Nanobody designs against a Pseudomonas PTS sugar transporter subunit IIA

Target: MLELDASQIQMGGQAADKQAVLAMLGEALAAAGLATADYLAGLQAREAQGSTFLGQGIAIPHGTPQTRDQVLRTGVCLIQFPDGVDWGNGQQVYLAIAIAAQSDEHL

Starting nanobody (numbered sequentially along the chain): QVQLVESGGGLVQAGGTLKLSCAASGSISNKLRLAWYRQAPGKQRELVASILIDIFIDYADSVKGRFTISKDNAENTLYLRMNSLKPEDTAVYYCKAILVTPRRINTYWGQGTQVTVSS

A model of the two together, with the target as the first chain:
Amino acid sequence: MLELDASQIQMGGQAADKQAVLAMLGEALAAAGLATADYLAGLQAREAQGSTFLGQGIAIPHGTPQTRDQVLRTGVCLIQFPDGVDWGNGQQVYLAIAIAAQSDEHL
Amino acid sequence: QVQLVESGGGLVQAGGTLKLSCAASGSISNKLRLAWYRQAPGKQRELVASILIDIFIDYADSVKGRFTISKDNAENTLYLRMNSLKPEDTAVYYCKAILVTPRRINTYWGQGTQVTVSS
């Protein structure tokens, strides 16, 4: 079961752009013990393959299959951005949810 | 503030089917997590099924293959369809919502609905 605790939730985040958001999420996943610091490269590579924008101001950044070995525990971290972050193509993200998954069944 | 109201509980024979509803007084389209919990007499409340960010659906092992969680954004309602009910499914069933606004994350619980499965 995917569970959430306070260490996986950040309110009031501010970021200049998508890359700053990805960096913040990689750091949050590492601080929560869900992934290593190297997982950030996976988040960046996956987002470059195609936006993880889900609609309604939400993005779901996650890694590539090649970076799955950087996942320590399956889980999520989220950061809320009250002022929004430009995600490209006229899209604004207010909630970014980073996913660390040890298998593809959750993606 | 959001209110959650469960309905659809009742008495059913073993092997039967029930569909629980959880009506929300506000939009559930901005929810982080929607879930059903249950509490049997003398036991701790346990997670039954959840939807995280409209993508990840998960079930307790004891209900996999028998229960289905779903929602209807237009009706602001969360559902739990329960098939092949067993006496050990007897419990008060609660819905839970975790909602995100620009300034906070809020948790809401319903009041519960009783499900009783007779042998």

All structures and outcomes here are predictions, with designs compared on their computed interfaces and nothing measured.

1. R33L with I53V gives a poorer predicted binder than the starting sequence, which remains the working design. Originally, R33 in the nanobody's CDR1 forms a salt bridge with target E3, and I53 in CDR2 rests against I97 on a target strand. Leucine cannot make that charge pair and valine has a shorter reach, so either change could hurt. The variant's pose is too uncertain to say which.

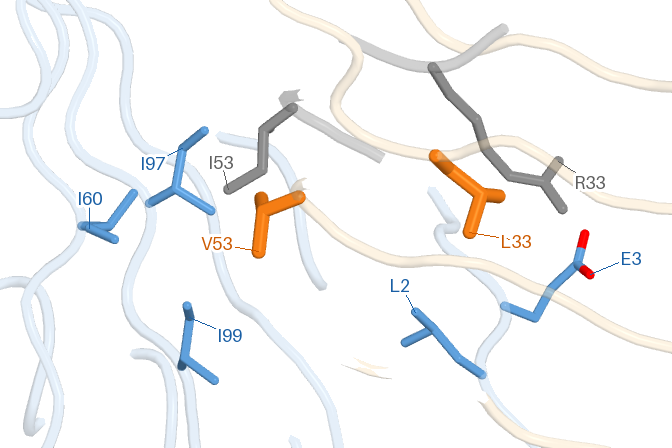
R33L and I53V near target L2, E3, I60, I97 and I99, with old side chains gray, new ones orange and target residues blue. Throughout, dashed lines are the polar contacts of just the one model drawn; only those that persist from model to model count as bonds in the text.

2. D58F plus P102H also underperforms in silico. In the working design, D58 in CDR2 lies against target M1, and P102 in CDR3 makes a backbone hydrogen bond to target Q80. Phenylalanine adds bulk, while losing proline may loosen the loop that presents this bond. Both explanations are tentative, since the variant has no reliable placement.

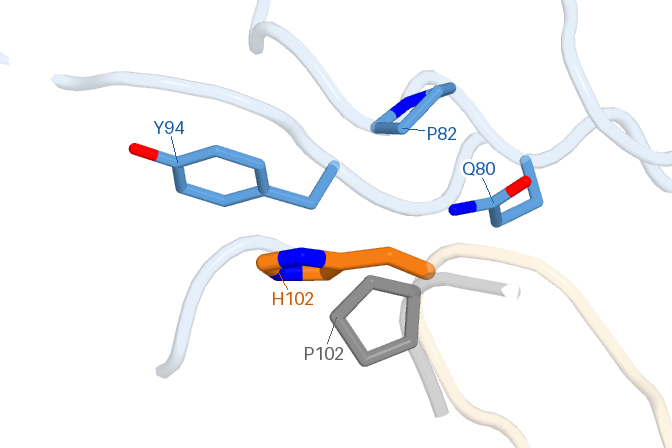
P102H near target Q80, P82 and Y94, with the variant laid onto the earlier design's pose.

3. Combining L32I and I53M produces a poorer predicted binder. The nanobody's L32, in CDR1, sits against target L4 and L78, and its I53 against target I97. Both replacements stay hydrophobic, but isoleucine branches closer to the backbone and methionine is longer and more flexible. Shape may therefore matter at one or both sites, though the new contacts cannot be modelled with confidence.

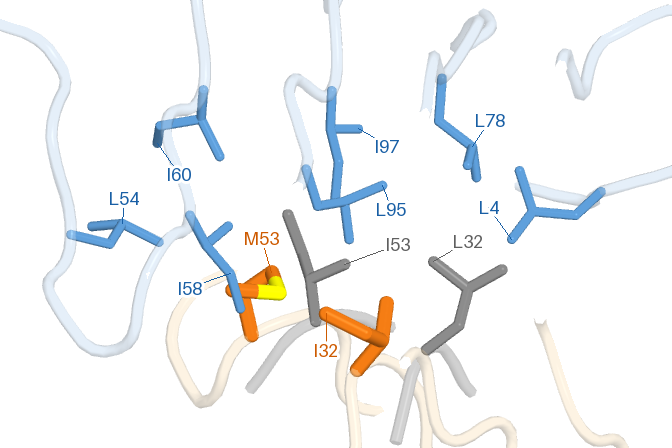
L32I and I53M among target L4, I58, L78, L95 and I97.

4. N30S leaves predicted binding about level, and the working design stands. Neither asparagine nor serine at this CDR1 position keeps a consistent contact with the target, so exchanging these small polar residues probably has little to act on.

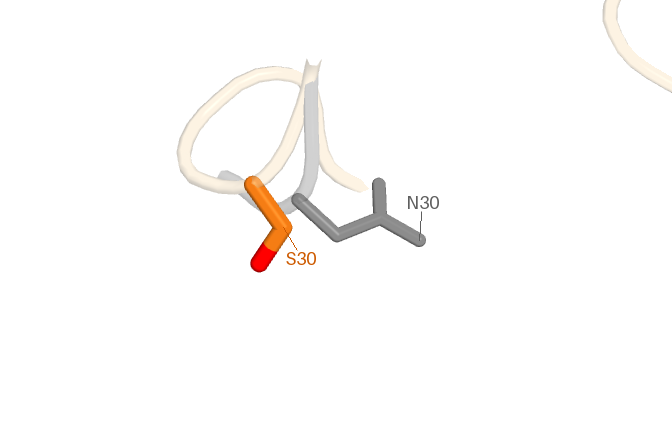
N30S, with the old binder laid onto the new pose and no target residue close enough to draw.

5. The design with L52Q and I105V underperforms in silico. Beforehand, L52 in CDR2 meets target L2 and V76, while I105 in CDR3 meets target M11. Glutamine would put a polar amide among greasy side chains, and valine would offer the methionine less surface. Either is a plausible cost, but the prediction settles on no dependable pose.

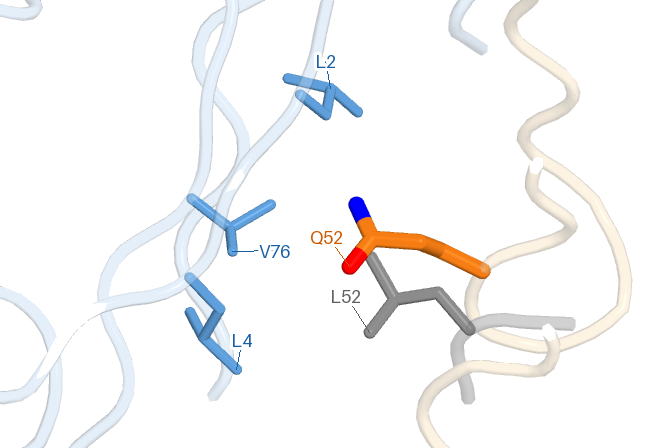
L52Q beside target L2, L4 and V76.

6. R33W together with D58S is a better predicted binder and becomes the working design. The nanobody gives up its salt bridge to target E3, and W33 instead lies across target L2, E3 and L4. S58 touches target M1, as the aspartate did. Framework residues join in: Y37 hydrogen-bonds to target E3, and both Y37 and L47 press against it. Meanwhile, the nanobody's L52 loses target L2 and V76, and its F56 loses L2. A broad ring seems to suit this N-terminal stretch, with tyrosine supplying a polar partner for the glutamate, although the serine could share the credit.

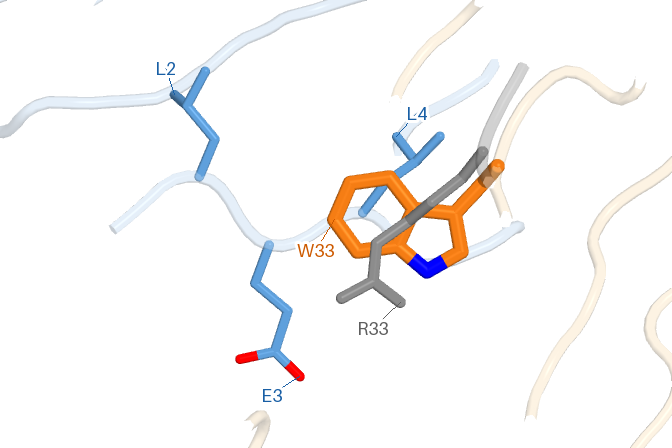
R33W alongside target L2, E3 and L4.

7. With R104N, the design performs much like the working design in silico and is not kept. This CDR3 position only grazes target M11 with either side chain, which suggests its positive charge matters little. The nanobody's W33 loses contact with target L2, and its K96 loses a salt bridge to target D5, without an evident net cost.

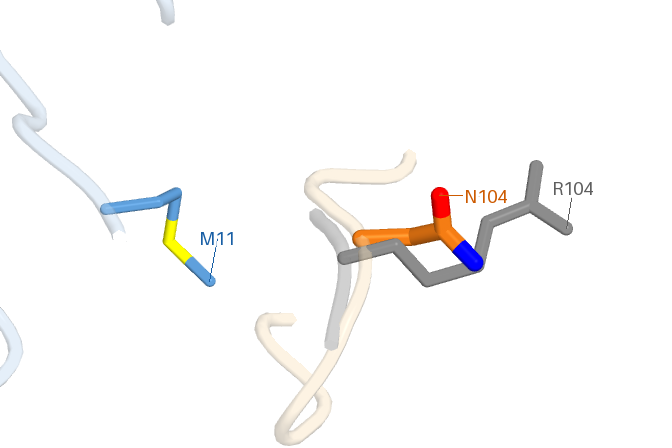
R104N near target M11.

8. Y59I makes no appreciable difference to predicted binding, so tyrosine stays. Both residues merely brush target M1 from CDR2, and the aromatic ring appears to add little. A hydrogen bond appears between the nanobody's S50 and the backbone of target L2, but brings no overall gain.

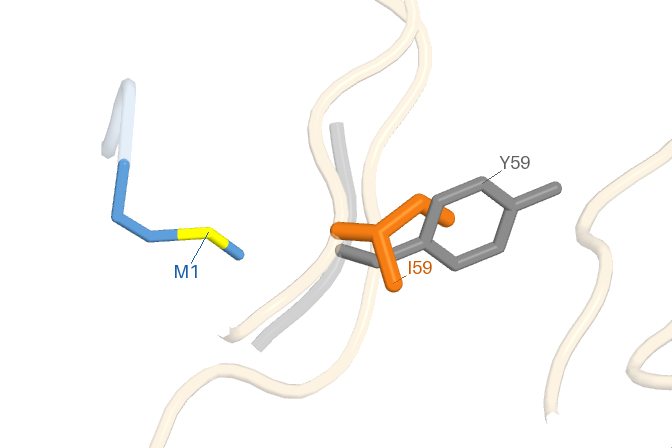
Y59I near target M1.

9. L32V outperforms the working design in silico and is carried forward. Leucine at this CDR1 position lies against target L4 and L78, whereas valine makes only glancing contact with target L95. In CDR3, V100 gains contact with target Q80. The local contacts do not explain the improvement, though a smaller side chain may let the neighbouring loops settle better. The similarly branched but larger isoleucine in design 3 came with a second change, so it cannot test that idea.

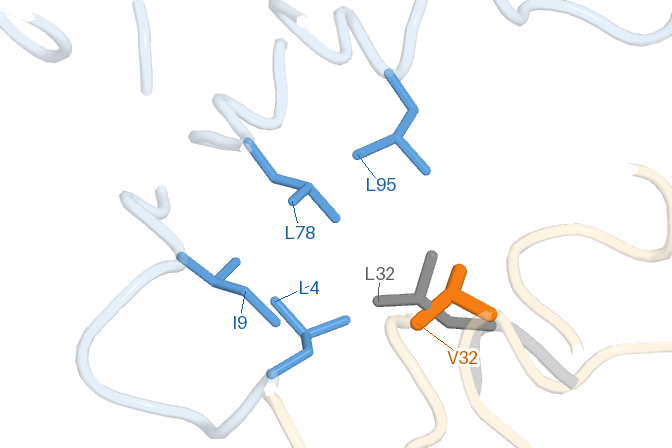
L32V among target L4, I9, L78 and L95.

10. W33F and S58W together come out about even in silico, and neither is adopted here. In this comparison, the nanobody's W33 contacts target L4, while F33 contacts both E3 and L4. Its S58 skims target M1 and H106, whereas W58 lies against M1 and L2. The S50 hydrogen bond to the backbone of target L2 appears, but framework L47 loses target M1. The large ring at 58 may just be trading one contact for another, or the two changes may offset each other.

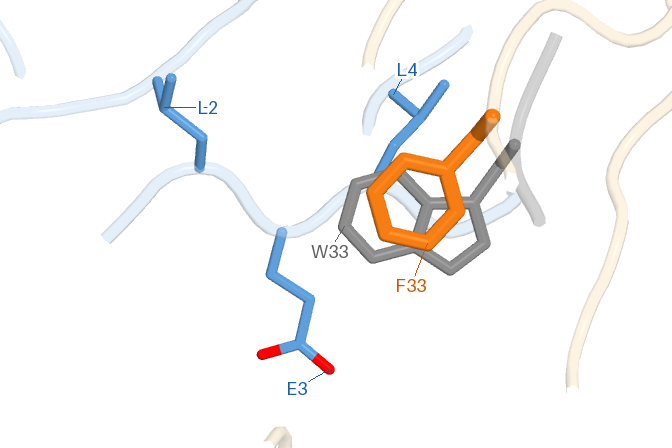
W33F alongside target L2, E3 and L4.

11. Predicted binding is essentially unchanged by R103Y, which is set aside. Arginine and tyrosine at this CDR3 position both make only marginal contact with target M11. The ring apparently finds no useful surface to cover, and the charge is not obviously missed.

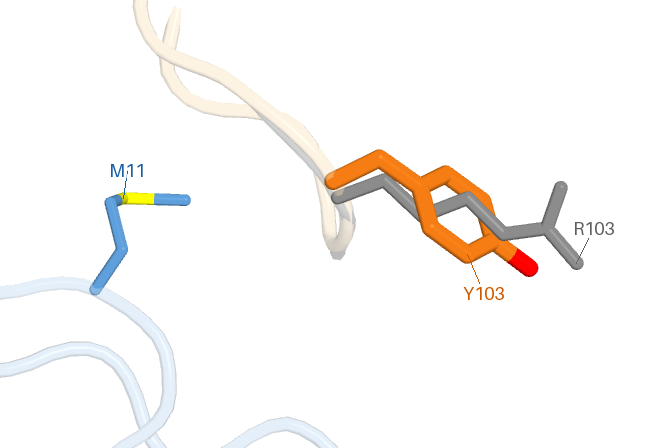
R103Y near target M11.

12. T101I is neither a better nor a poorer predicted binder, and threonine is retained. T101 in CDR3 lightly touches target M11 and Q80, while I101 makes a backbone hydrogen bond to Q80. A main-chain bond does not require isoleucine, so the extra hydrophobic surface probably contributes little.

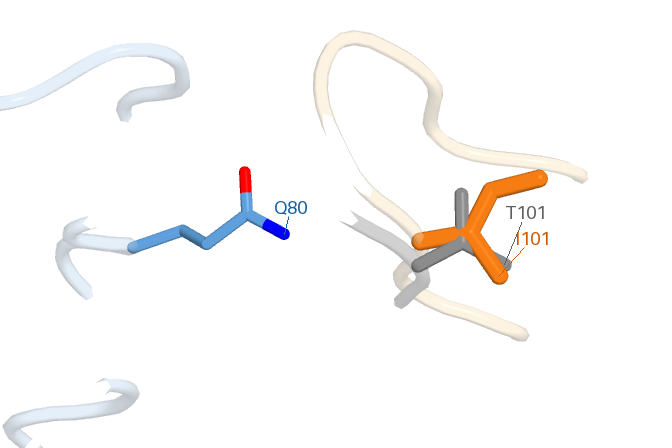
T101I beside target Q80.

13. I53F paired with T101N is a far poorer predicted binder. The nanobody's I53 sits on target I97, but F53 contacts target I58 instead, and N101 loses the threonine's light touch on target M11 and Q80. New contacts do not compensate: the nanobody's S50 and S58 hydrogen-bond to the backbone of target L2, and its F56 meets target L107. Since position 101 tolerates isoleucine, I suspect the rigid ring at 53 fits this hydrophobic patch badly. Asparagine is untested alone, however, and could also be responsible.

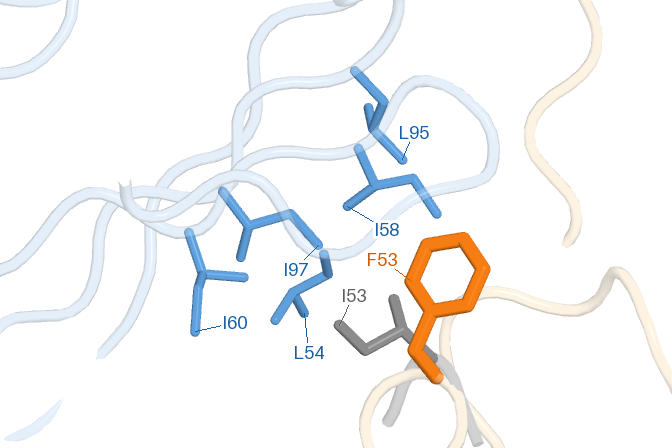
I53F among target L54, I58, I60, L95 and I97.

14. I98V with I105L, both in CDR3, underperforms in silico. The nanobody's I98 lies against target L4 and D5, whereas V98 holds no consistent contact. I105 covers target A6, I9 and M11, and L105 keeps only I9 and M11. Elsewhere in the nanobody, S50 and S58 bond to the backbone of target L2 and V100 reaches target L95, but Y37 stops packing against target E3. Valine may simply be too short at 98, although this pair does not separate the two effects.

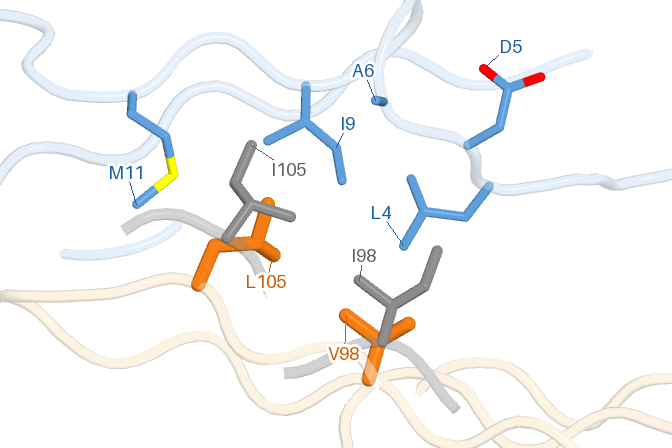
I98V and I105L near target L4, D5, A6, I9 and M11.

15. V100R on its own makes a poorer predicted binder. Valine in CDR3 nestles against target M11 and Q80, while arginine contacts target L95 instead. The whole pose shifts, and the nanobody's I98 loses target D5. A long, charged side chain seems hard to accommodate in this largely hydrophobic spot.

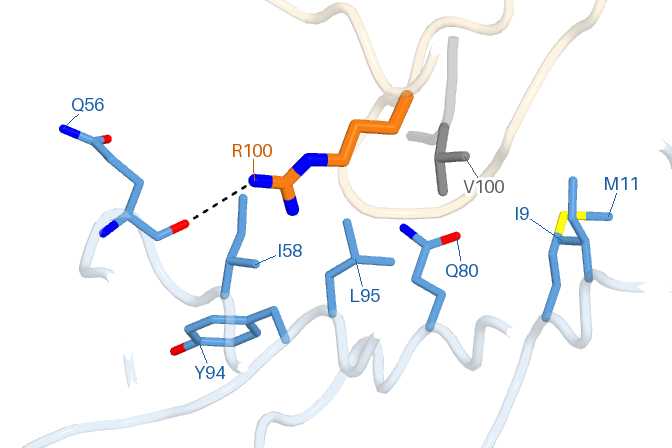
V100R among target I9, M11, I58, Q80 and L95.

16. R103K plus I105L outperforms the working design in silico by a wide margin and replaces it. In CDR3, K103 keeps the arginine's charge and faint contact with target M11, and now also brushes target Q80. L105 covers target A6, I9 and M11, just as isoleucine does, and the nanobody's T101 gains a backbone hydrogen bond to target Q80. The loop may be seated better, but these small differences hardly account for so large a gain, and neither change is isolated. The result does show that L105 can be accommodated, which casts more suspicion on I98V in design 14.

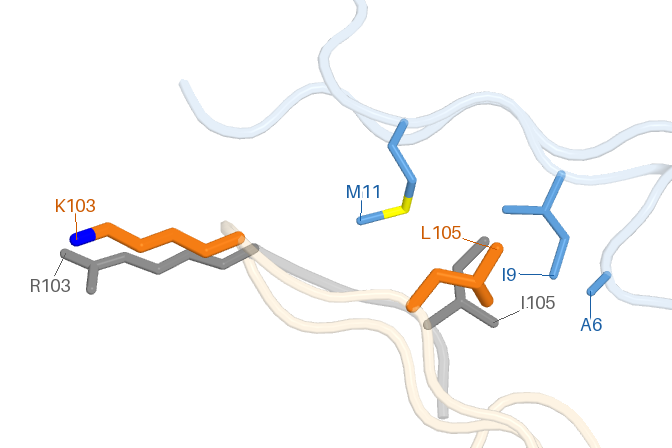
R103K and I105L near target A6, I9 and M11.

17. K31M with W33F, both in CDR1, yields a better predicted binder, and both are kept. Position 31 has no consistent target contact before or after. W33 spans target L2, E3 and L4, while the smaller F33 covers E3 and L4. Around it, the nanobody's F56 picks up target L2, and its S50 and K96 hydrogen-bond to the backbones of target L2 and L4, respectively. The nanobody's V32, which touches target L4 and L78 in this prediction of the working design, loses both, and its L52 loses L4. The smaller ring may let the target's N-terminal backbone approach more closely. Still, W33F gave no gain alongside S58W, and an indirect effect of M31 is possible.

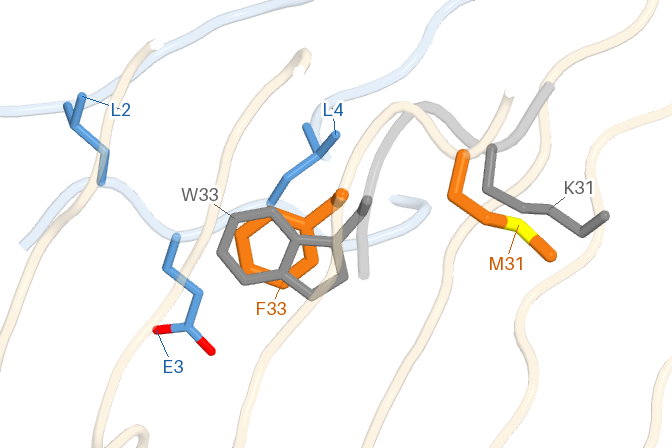
K31M and W33F, with target L2, E3 and L4.

Design 17 is the best overall. It carries K31M, L32V, R33F, D58S, R103K and I105L, has a confidently modelled interface, and is a far better predicted binder than the starting nanobody.

Final sequence: QVQLVESGGGLVQAGGTLKLSCAASGSISNMVFLAWYRQAPGKQRELVASILIDIFISYADSVKGRFTISKDNAENTLYLRMNSLKPEDTAVYYCKAILVTPKRLNTYWGQGTQVTVSS

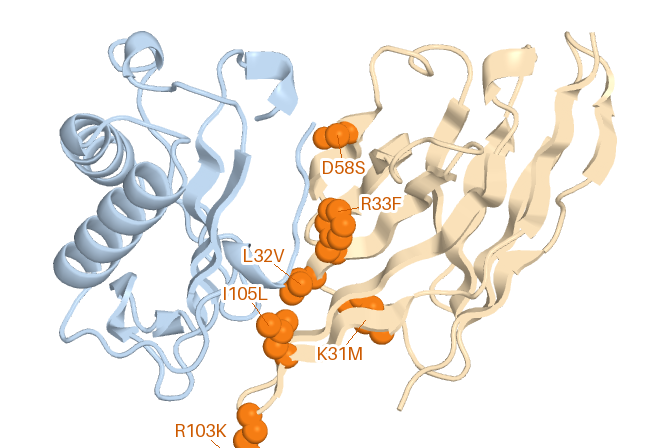
The whole final complex, with the target pale blue, the binder pale orange and side chains that differ from the start as orange spheres.

The predictions favor a binder that holds the target's N-terminal stretch, M1 to D5, with both packing and hydrogen bonds. That means an aromatic residue at nanobody position 33, supported by L47, L52 and I98, with Y37 bonding to target E3 and S50, S58 and K96 bonding to the target backbone. The original salt bridge to E3 appears dispensable, and valine is preferred to leucine at position 32.

Hydrophobic side chains carry much of the rest. In CDR2, I53 meets target I97, I55 meets L54, and F56 spans L2, I60, I99, H106 and L107, while framework K64 adds a salt bridge to target E105. In CDR3, the predictions favor compact V100 against target M11, Q80 and L95, backbone bonds from T101 and P102 to target Q80, and L105, paired with K103, over target A6, I9 and M11.

The clearest thing to avoid is arginine at nanobody position 100. Replacing I53 or P102, making L52 polar and shortening I98 also look risky, though each was tried only alongside another change. The substitutions tried at positions 30, 59 and 104, on the fringe of the interface or outside it, offer little predicted benefit.